Side-chain preferences of a nanobody modelled against an HNH endonuclease

The target was an HNH endonuclease from Aurantimonadaceae, or possibly one domain of it: MARKNRDESWLADEEAERAPPEPCWLCGRPLGKTVDRFHPIPKSRGGKDTVPVHPICRETIDANFTASELVRHAESGTPLTDNETVARFVKWVSGKPADFHSATKTGR

The starting binder was a nanobody (VHH) of 116 residues: QLQLVESGGGLVQAGGSLRLSCTASGSANVMGWFRQGPGKEREFVAVIYVAIGTTYYVDSVKGRFTISRDNAKNTLYLQMNSLKSEDTAVYYCAALRLLVPYSEYWGKGTRVTVSS

A model of the two together, with the target as the first chain:
């Protein structure tokens, strides 16, 4: 069901010329040149769907969530930004360019 | 559940202006306007990435339409100037929340008719 939003939505990737830029799944900023694919439900837990994220956003998710926590968020339909460290990270990057990358303590 | 309610549509002569509003019942990560003309598929018009304020427009409306948002009221606007007959459509407010994986929300639409 979640892929219905990606395949049939206003974020149509087959016709990118006239579509708005796809947002990063964590921070909501437009994606840049470098894009990671992230499984909101980890592959080890049966997750099949991926979403695009900035590399720094991927690192932040990896540093702040266990596989079990990710499954819980997916099953309850709650955003990862309910985590306060991640929420602060997202606010911090909101002014940064799409390909911005730095090592941060929140990413650890 | 996010609710979106559009207003401001109507009949206007070519060259005229209208301002559409969309009131949202809560916050969203990305908001925008789409439109569907007679016998056409729904097409992208304008979008705003709420966290950073970046906007994008379909080429046919650049310079004529302006998307904006009142952050305090969760209200999205579309100022439409220099309207043309090809702008005739039902205009839809849309919002995207970044949940697993995405949640899309759509208003019921507001009709804009541009007469020559």
């Amino acid at each position: 069901m979640a892929r219905k939003n990606r395949d049939e939505s206003w974020l149509a990737d087959e016709e990118a010329e006239r579509a708005p830029p796809e947002p990063c799944w964590l921070c909501g900023r437009p994606l840049g040149k470098t894009v990671d694919r992230f499984h909101p439900i980890p592959k080890s837990r049966g997750g099949k769907d991926t979403v695009p994220v900035h590399p720094i956003c991927r690192e932040t998710i990896d540093a702040n969530f266990t596989a079990s926590e990710l499954v819980r968020h997916a099953e309850s339909g709650t955003p990862l930004t309910d985590n306060e460290t991640v929420a602060r990270f997202v606010k911090w990057v909101s002014g940064k360019p799409a390909d911005f990358h730095s090592a941060t303590k929140t990413g650890r | 559940q996010l609710q979106l309610v559009e207003s401001g549509g109507g009949l206007v002569q070519a060259g005229g202006s209208l301002r559409l509003s969309c009131t949202a019942s809560g916050s969203a990560n990305v908001m925008g306007w789409f439109r569907q003309g007679p016998g056409k598929e729904r097409e992208f018009v304008a979008v705003i990435y709420v966290a950073i304020g970046t906007t994008y427009y379909v080429d046919s409306v650049k310079g004529r339409f302006t998307i904006s948002r009142d952050n305090a009221k969760n209200t999205l606007y579309l100022q439409m100037n220099s309207l043309k007959s090809e702008d005739t459509a039902v205009y839809y407010c849309a919002a995207l929340r970044l949940l697993v994986p995405y949640s899309e929300y759509w208003g019921k639409g507001t009709r804009v008719t541009v007469s020559s």

Both chains were numbered sequentially, without an antibody numbering scheme. The target site comprised helical W10, a proline-rich loop from P20 to P30 that included W25, and outlying residues such as P40, A74 and S94. The binder met this largely nonpolar surface with its framework and its complementarity-determining regions (CDRs). All structures and outcomes were computed, and none was measured in an experiment.

1. The edit V100→P replaced a CDR3 valine that lay against target W25, P40 and A74. The variant ranked level with the start, which was retained. Proline touched only W25, suggesting that the valine's other contacts contributed little.

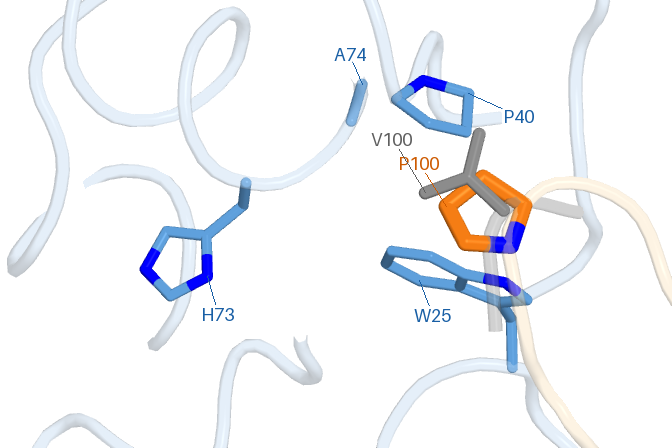
Binder V100→P, with the old side chain in gray, the new in orange, and target W25, P40, H73 and A74 in blue. Only one of the repeated predictions is pictured each time, with dashes for its possible hydrogen bonds; the text follows the consensus of the predictions, so the two can differ.

2. At the end of CDR1, V30→R altered a residue resting on target W10 and P23. The design ranked far worse and could not be placed reliably on the target. A long, charged side chain probably did not fit between these nonpolar rings.

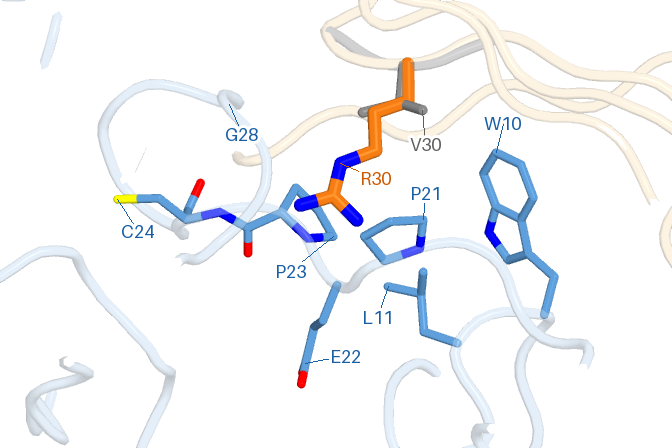
V30→R laid onto the earlier design's pose, near target W10 and P23.

3. Y49→R exchanged a CDR2 tyrosine that hydrogen-bonded to the backbone of target P21 and covered P23 and P30. This was predicted to be very harmful. No dependable complex emerged, but arginine plausibly lacked the aromatic face that suited the prolines.

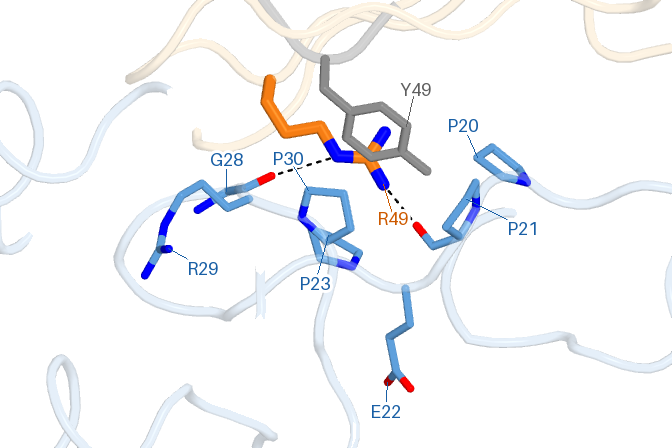
Y49→R beside target P21, P23 and P30.

4. V100→Y put an aromatic ring in place of the valine adjoining target W25, P40 and A74. The variant ranked far better and became the best design so far. Tyrosine lay against target P40, I41 and D49 and hydrogen-bonded to D49, while binder L96 gained contact with target L11. The ring probably covered surface beyond the reach of valine or proline.

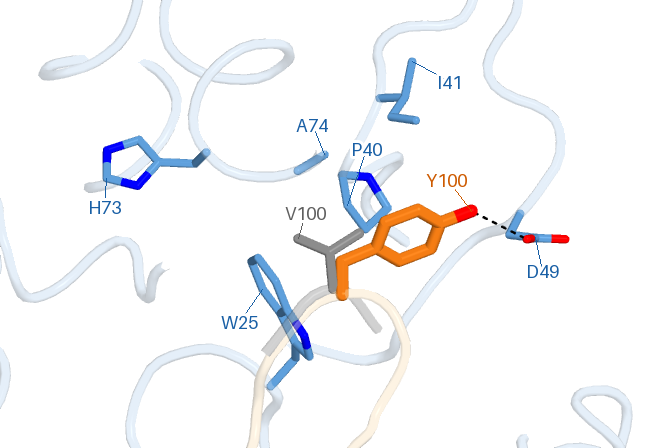
V100→Y with target W25, P40, I41 and D49.

5. In CDR3, L99→G removed a side chain touching target P79, at a residue whose backbone hydrogen-bonded to target W25. The edit was predicted to be harmless but was not kept. The backbone bond survived, which may explain the tolerance. Binder Y100 meanwhile traded target I41 and D49 for W25, H73 and G77.

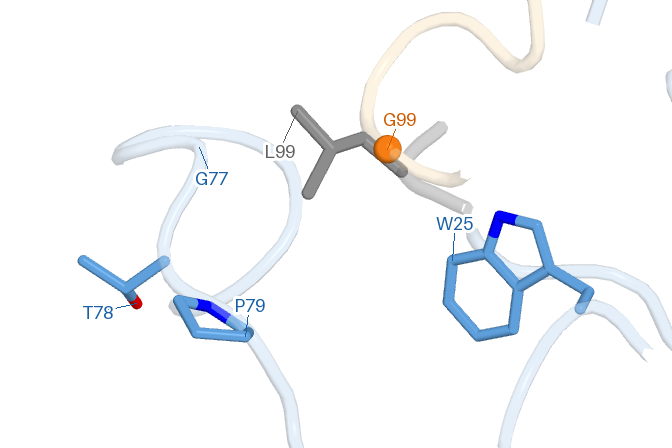
L99→G near target W25 and P79.

6. M31→E placed a charge just after CDR1, where methionine only grazed target W10. The ranking was essentially unchanged, and methionine stayed. Glutamate was equally peripheral, so the position seemed to matter little to the interface.

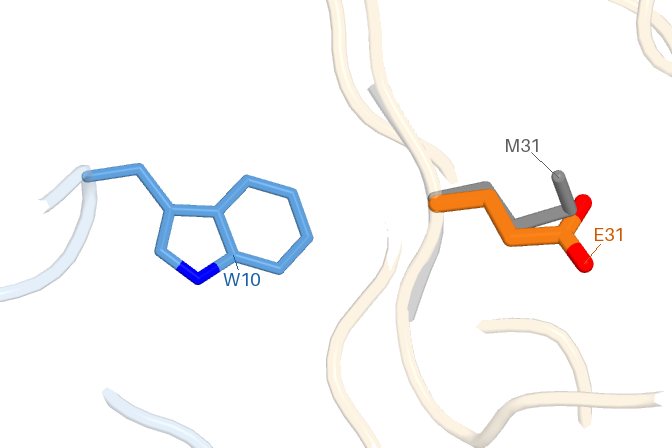
M31→E alongside target W10.

7. In CDR2, A51→L enlarged a residue that scarcely reached target C27 and S94. The variant was predicted to bind better, and the edit was carried forward. Leucine settled against target V90 and S94, probably adding nonpolar contact with their helix.

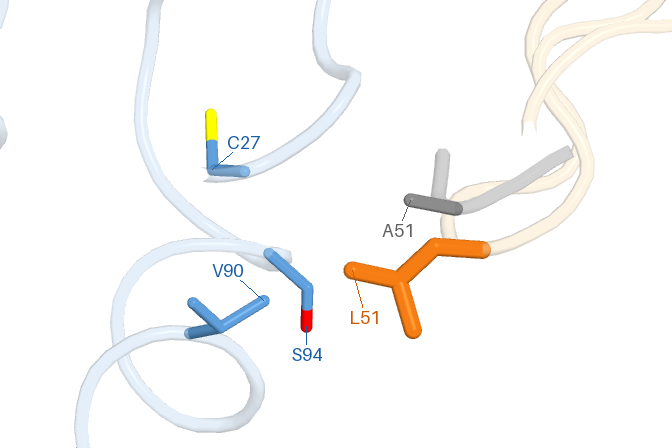
A51→L with target C27, V90 and S94.

8. Y56→F took the hydroxyl from a tyrosine that flanked CDR2 and rested on target P21. The effect was neutral by the score, so tyrosine remained. Phenylalanine contacted target P21 and P30, implying that the ring was sufficient.

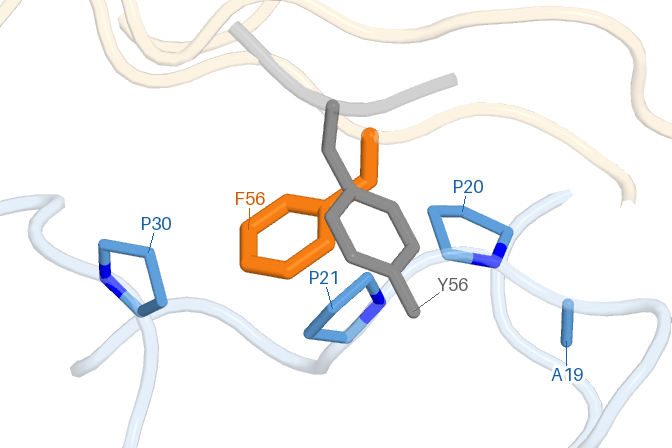
Y56→F beside target P21 and P30.

9. I52→S shortened a CDR2 side chain that leaned on target R29 and S94. This ranked better and joined L51 and Y100 in the best design so far. Serine only brushed target R29, P30 and S94, but binder T54 now met target P30. A small polar residue may have let the loop settle more comfortably.

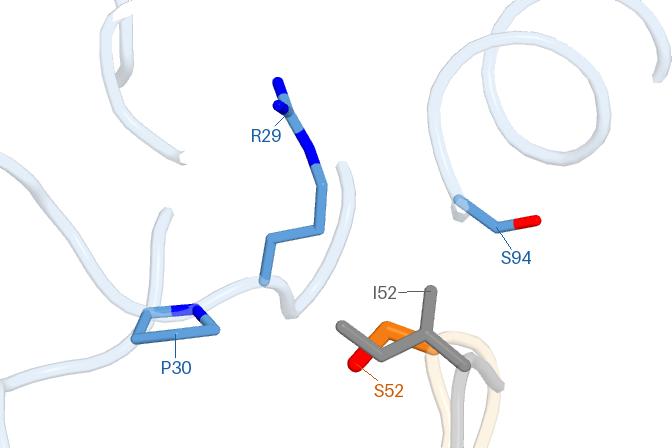
I52→S with target R29, P30 and S94.

10. L96→F introduced a ring where a CDR3 leucine contacted target W10. The result was inferior by the score. Phenylalanine found no consistent partner and the binder shifted, separating its F34 and A94 from target W10 and breaking the hydrogen bond from its E104 to target S9. The ring was probably too bulky for the space beside the tryptophan.

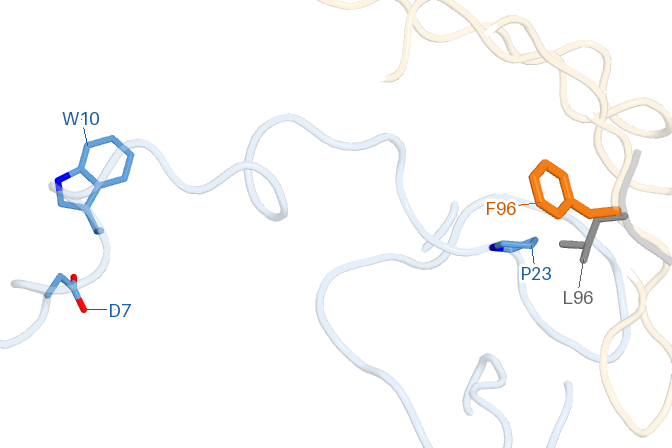
L96→F near target D7, W10 and P23.

11. Y100→F removed the hydroxyl of the tyrosine that touched target P40, I41, D49 and A74 and hydrogen-bonded to D49. The variant ranked about the same and was not adopted. Phenylalanine lay against target P40, I41, D49 and V51 without that bond, pointing to the ring as the source of tyrosine's advantage.

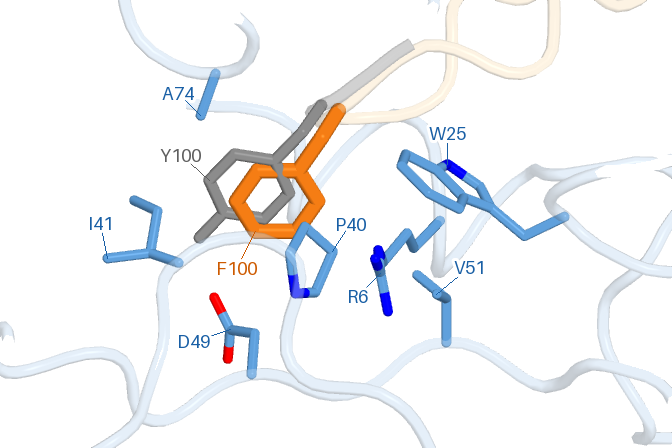
Y100→F with target P40, I41, D49 and V51.

12. Y100→R substituted a positive side chain for the same tyrosine, which spanned target P40, I41, D49 and A74. The design was predicted to bind far worse. Arginine merely skimmed target G77 and formed no salt bridge with D49, so the lost ring contacts apparently went uncompensated.

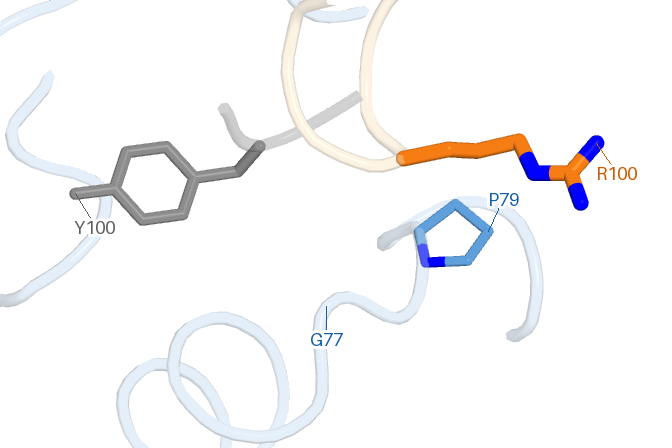
Y100→R, with the old binder laid onto the new pose, near target G77 and P79.

13. Y100→D brought a negative charge to the tyrosine's place among target P40, I41, D49 and A74. It ranked worse. Aspartate made only marginal contact with target A74 and G77; binder P101 gained target W25 and V51, while binder L98 lost target P23. Loss of the ring was again the likely cause, perhaps compounded by repulsion from target D49.

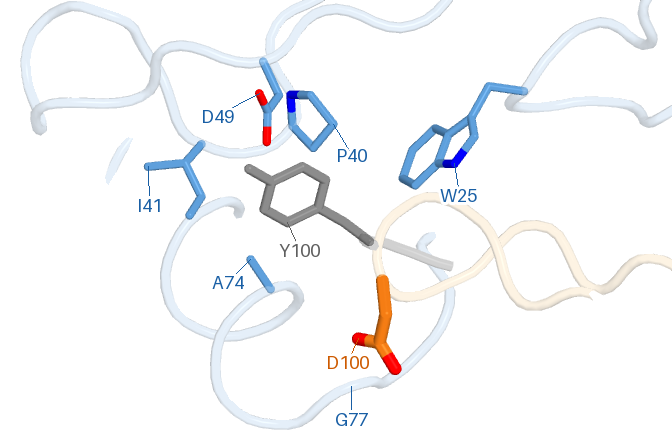
Y100→D amid target P40, D49, A74 and G77.

14. At the base of CDR3, A95→R replaced an alanine that hardly touched target W10. The edit was predicted to be strongly harmful. The model gave no trustworthy arrangement, leaving no contacts to explain the result, although arginine may have disturbed the loop's footing.

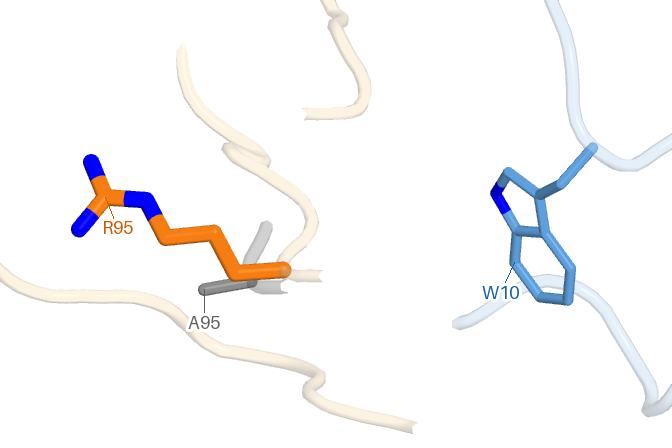
A95→R next to target W10.

15. Y102→R changed a CDR3 tyrosine lying on target W25 and V51. The two designs ranked alike, and tyrosine was kept. Arginine formed a salt bridge with target E22, which possibly offset the lost aromatic contacts.

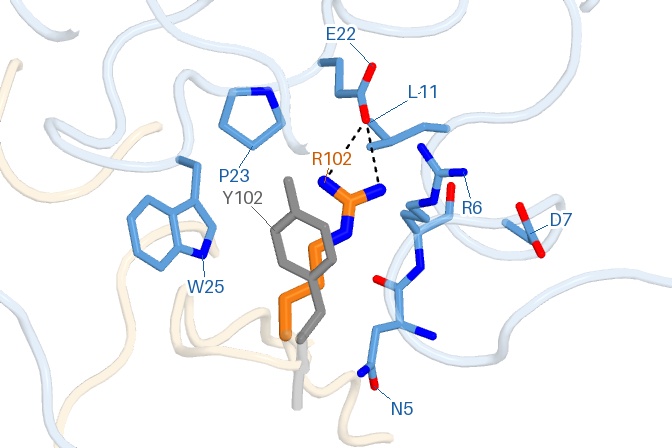
Y102→R with target E22, P23 and W25.

16. Y100→K set a flexible, amine-tipped chain where tyrosine had met target P40, I41, D49 and A74. By the score, the variant was far inferior. Lysine scarcely reached target G77, although the backbone of binder L98 gained a hydrogen bond to target W25. As with arginine and aspartate, a charged side chain seemed a poor substitute for the ring.

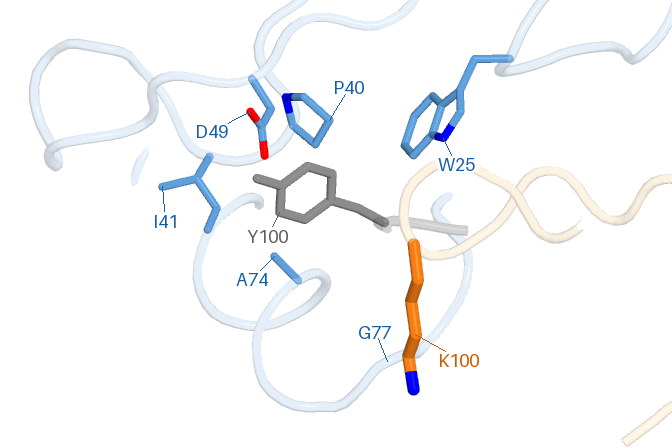
Y100→K near target P40, I41, D49 and G77.

17. Just before CDR2, V47→Y enlarged a residue seated against target W10 and P20. The design ranked far worse. Tyrosine touched the same partners, but the binder was displaced, suggesting that the larger side chain crowded the interface.

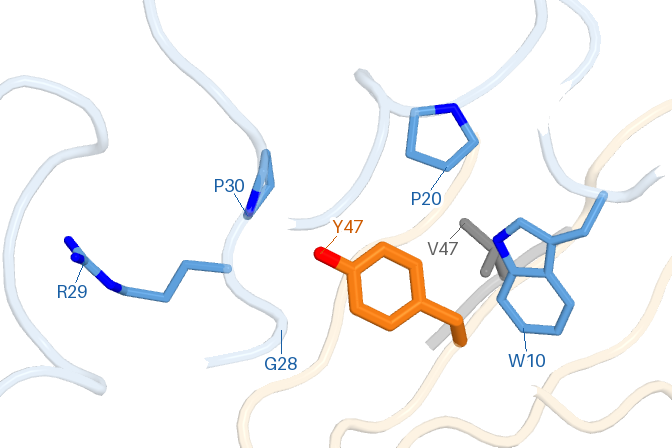
V47→Y beside target W10 and P20.

18. L98→V trimmed a CDR3 leucine that bridged target P23 and W25. Predicted binding was much worse. Valine retained W25 but lost P23, probably because it was shorter, and its branching close to the backbone may also have strained the loop.

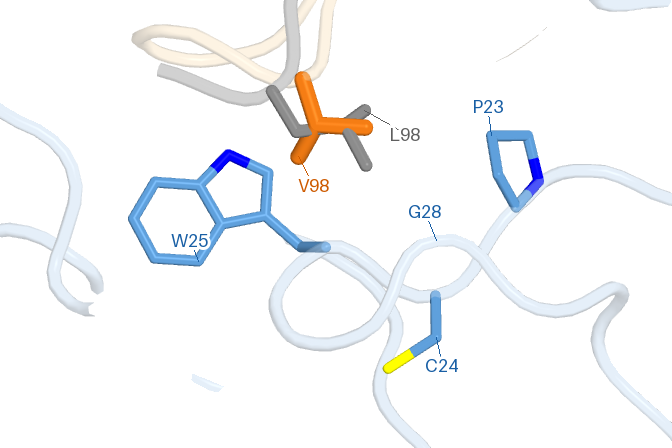
L98→V with target P23 and W25.

The best design overall carried A51→L/I52→S/V100→Y, ranked far better than the start and had a confidently predicted interface. Its sequence was: QLQLVESGGGLVQAGGSLRLSCTASGSANVMGWFRQGPGKEREFVAVIYVLSGTTYYVDSVKGRFTISRDNAKNTLYLQMNSLKSEDTAVYYCAALRLLYPYSEYWGKGTRVTVSS

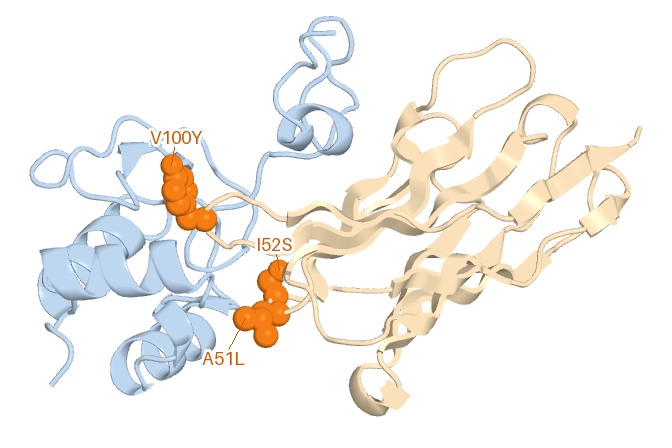
The final complex, with the target in pale blue, the binder in pale orange and the side chains differing from the start as orange spheres.

The predictions favored a closely fitted nonpolar core around target W10, P20, P23 and W25. Binder V30, V47, L96 and L98 supplied aliphatic side chains of suitable size, supported by F34 and F44, while binder Y49 covered target prolines and bonded to the loop backbone. The largest gain came from an aromatic ring at binder position 100, near target P40, where tyrosine and phenylalanine served about equally. In CDR2, the predictions preferred leucine at 51, reaching the target helix, and a small serine at 52.

The binder tolerated glutamate at 31, phenylalanine at 56, glycine at 99 and arginine at 102, without gain. The predictions argued against charge at 100, arginine at 30, 49 or 95, aromatic bulk at 47 or 96, and shortening the leucine at 98.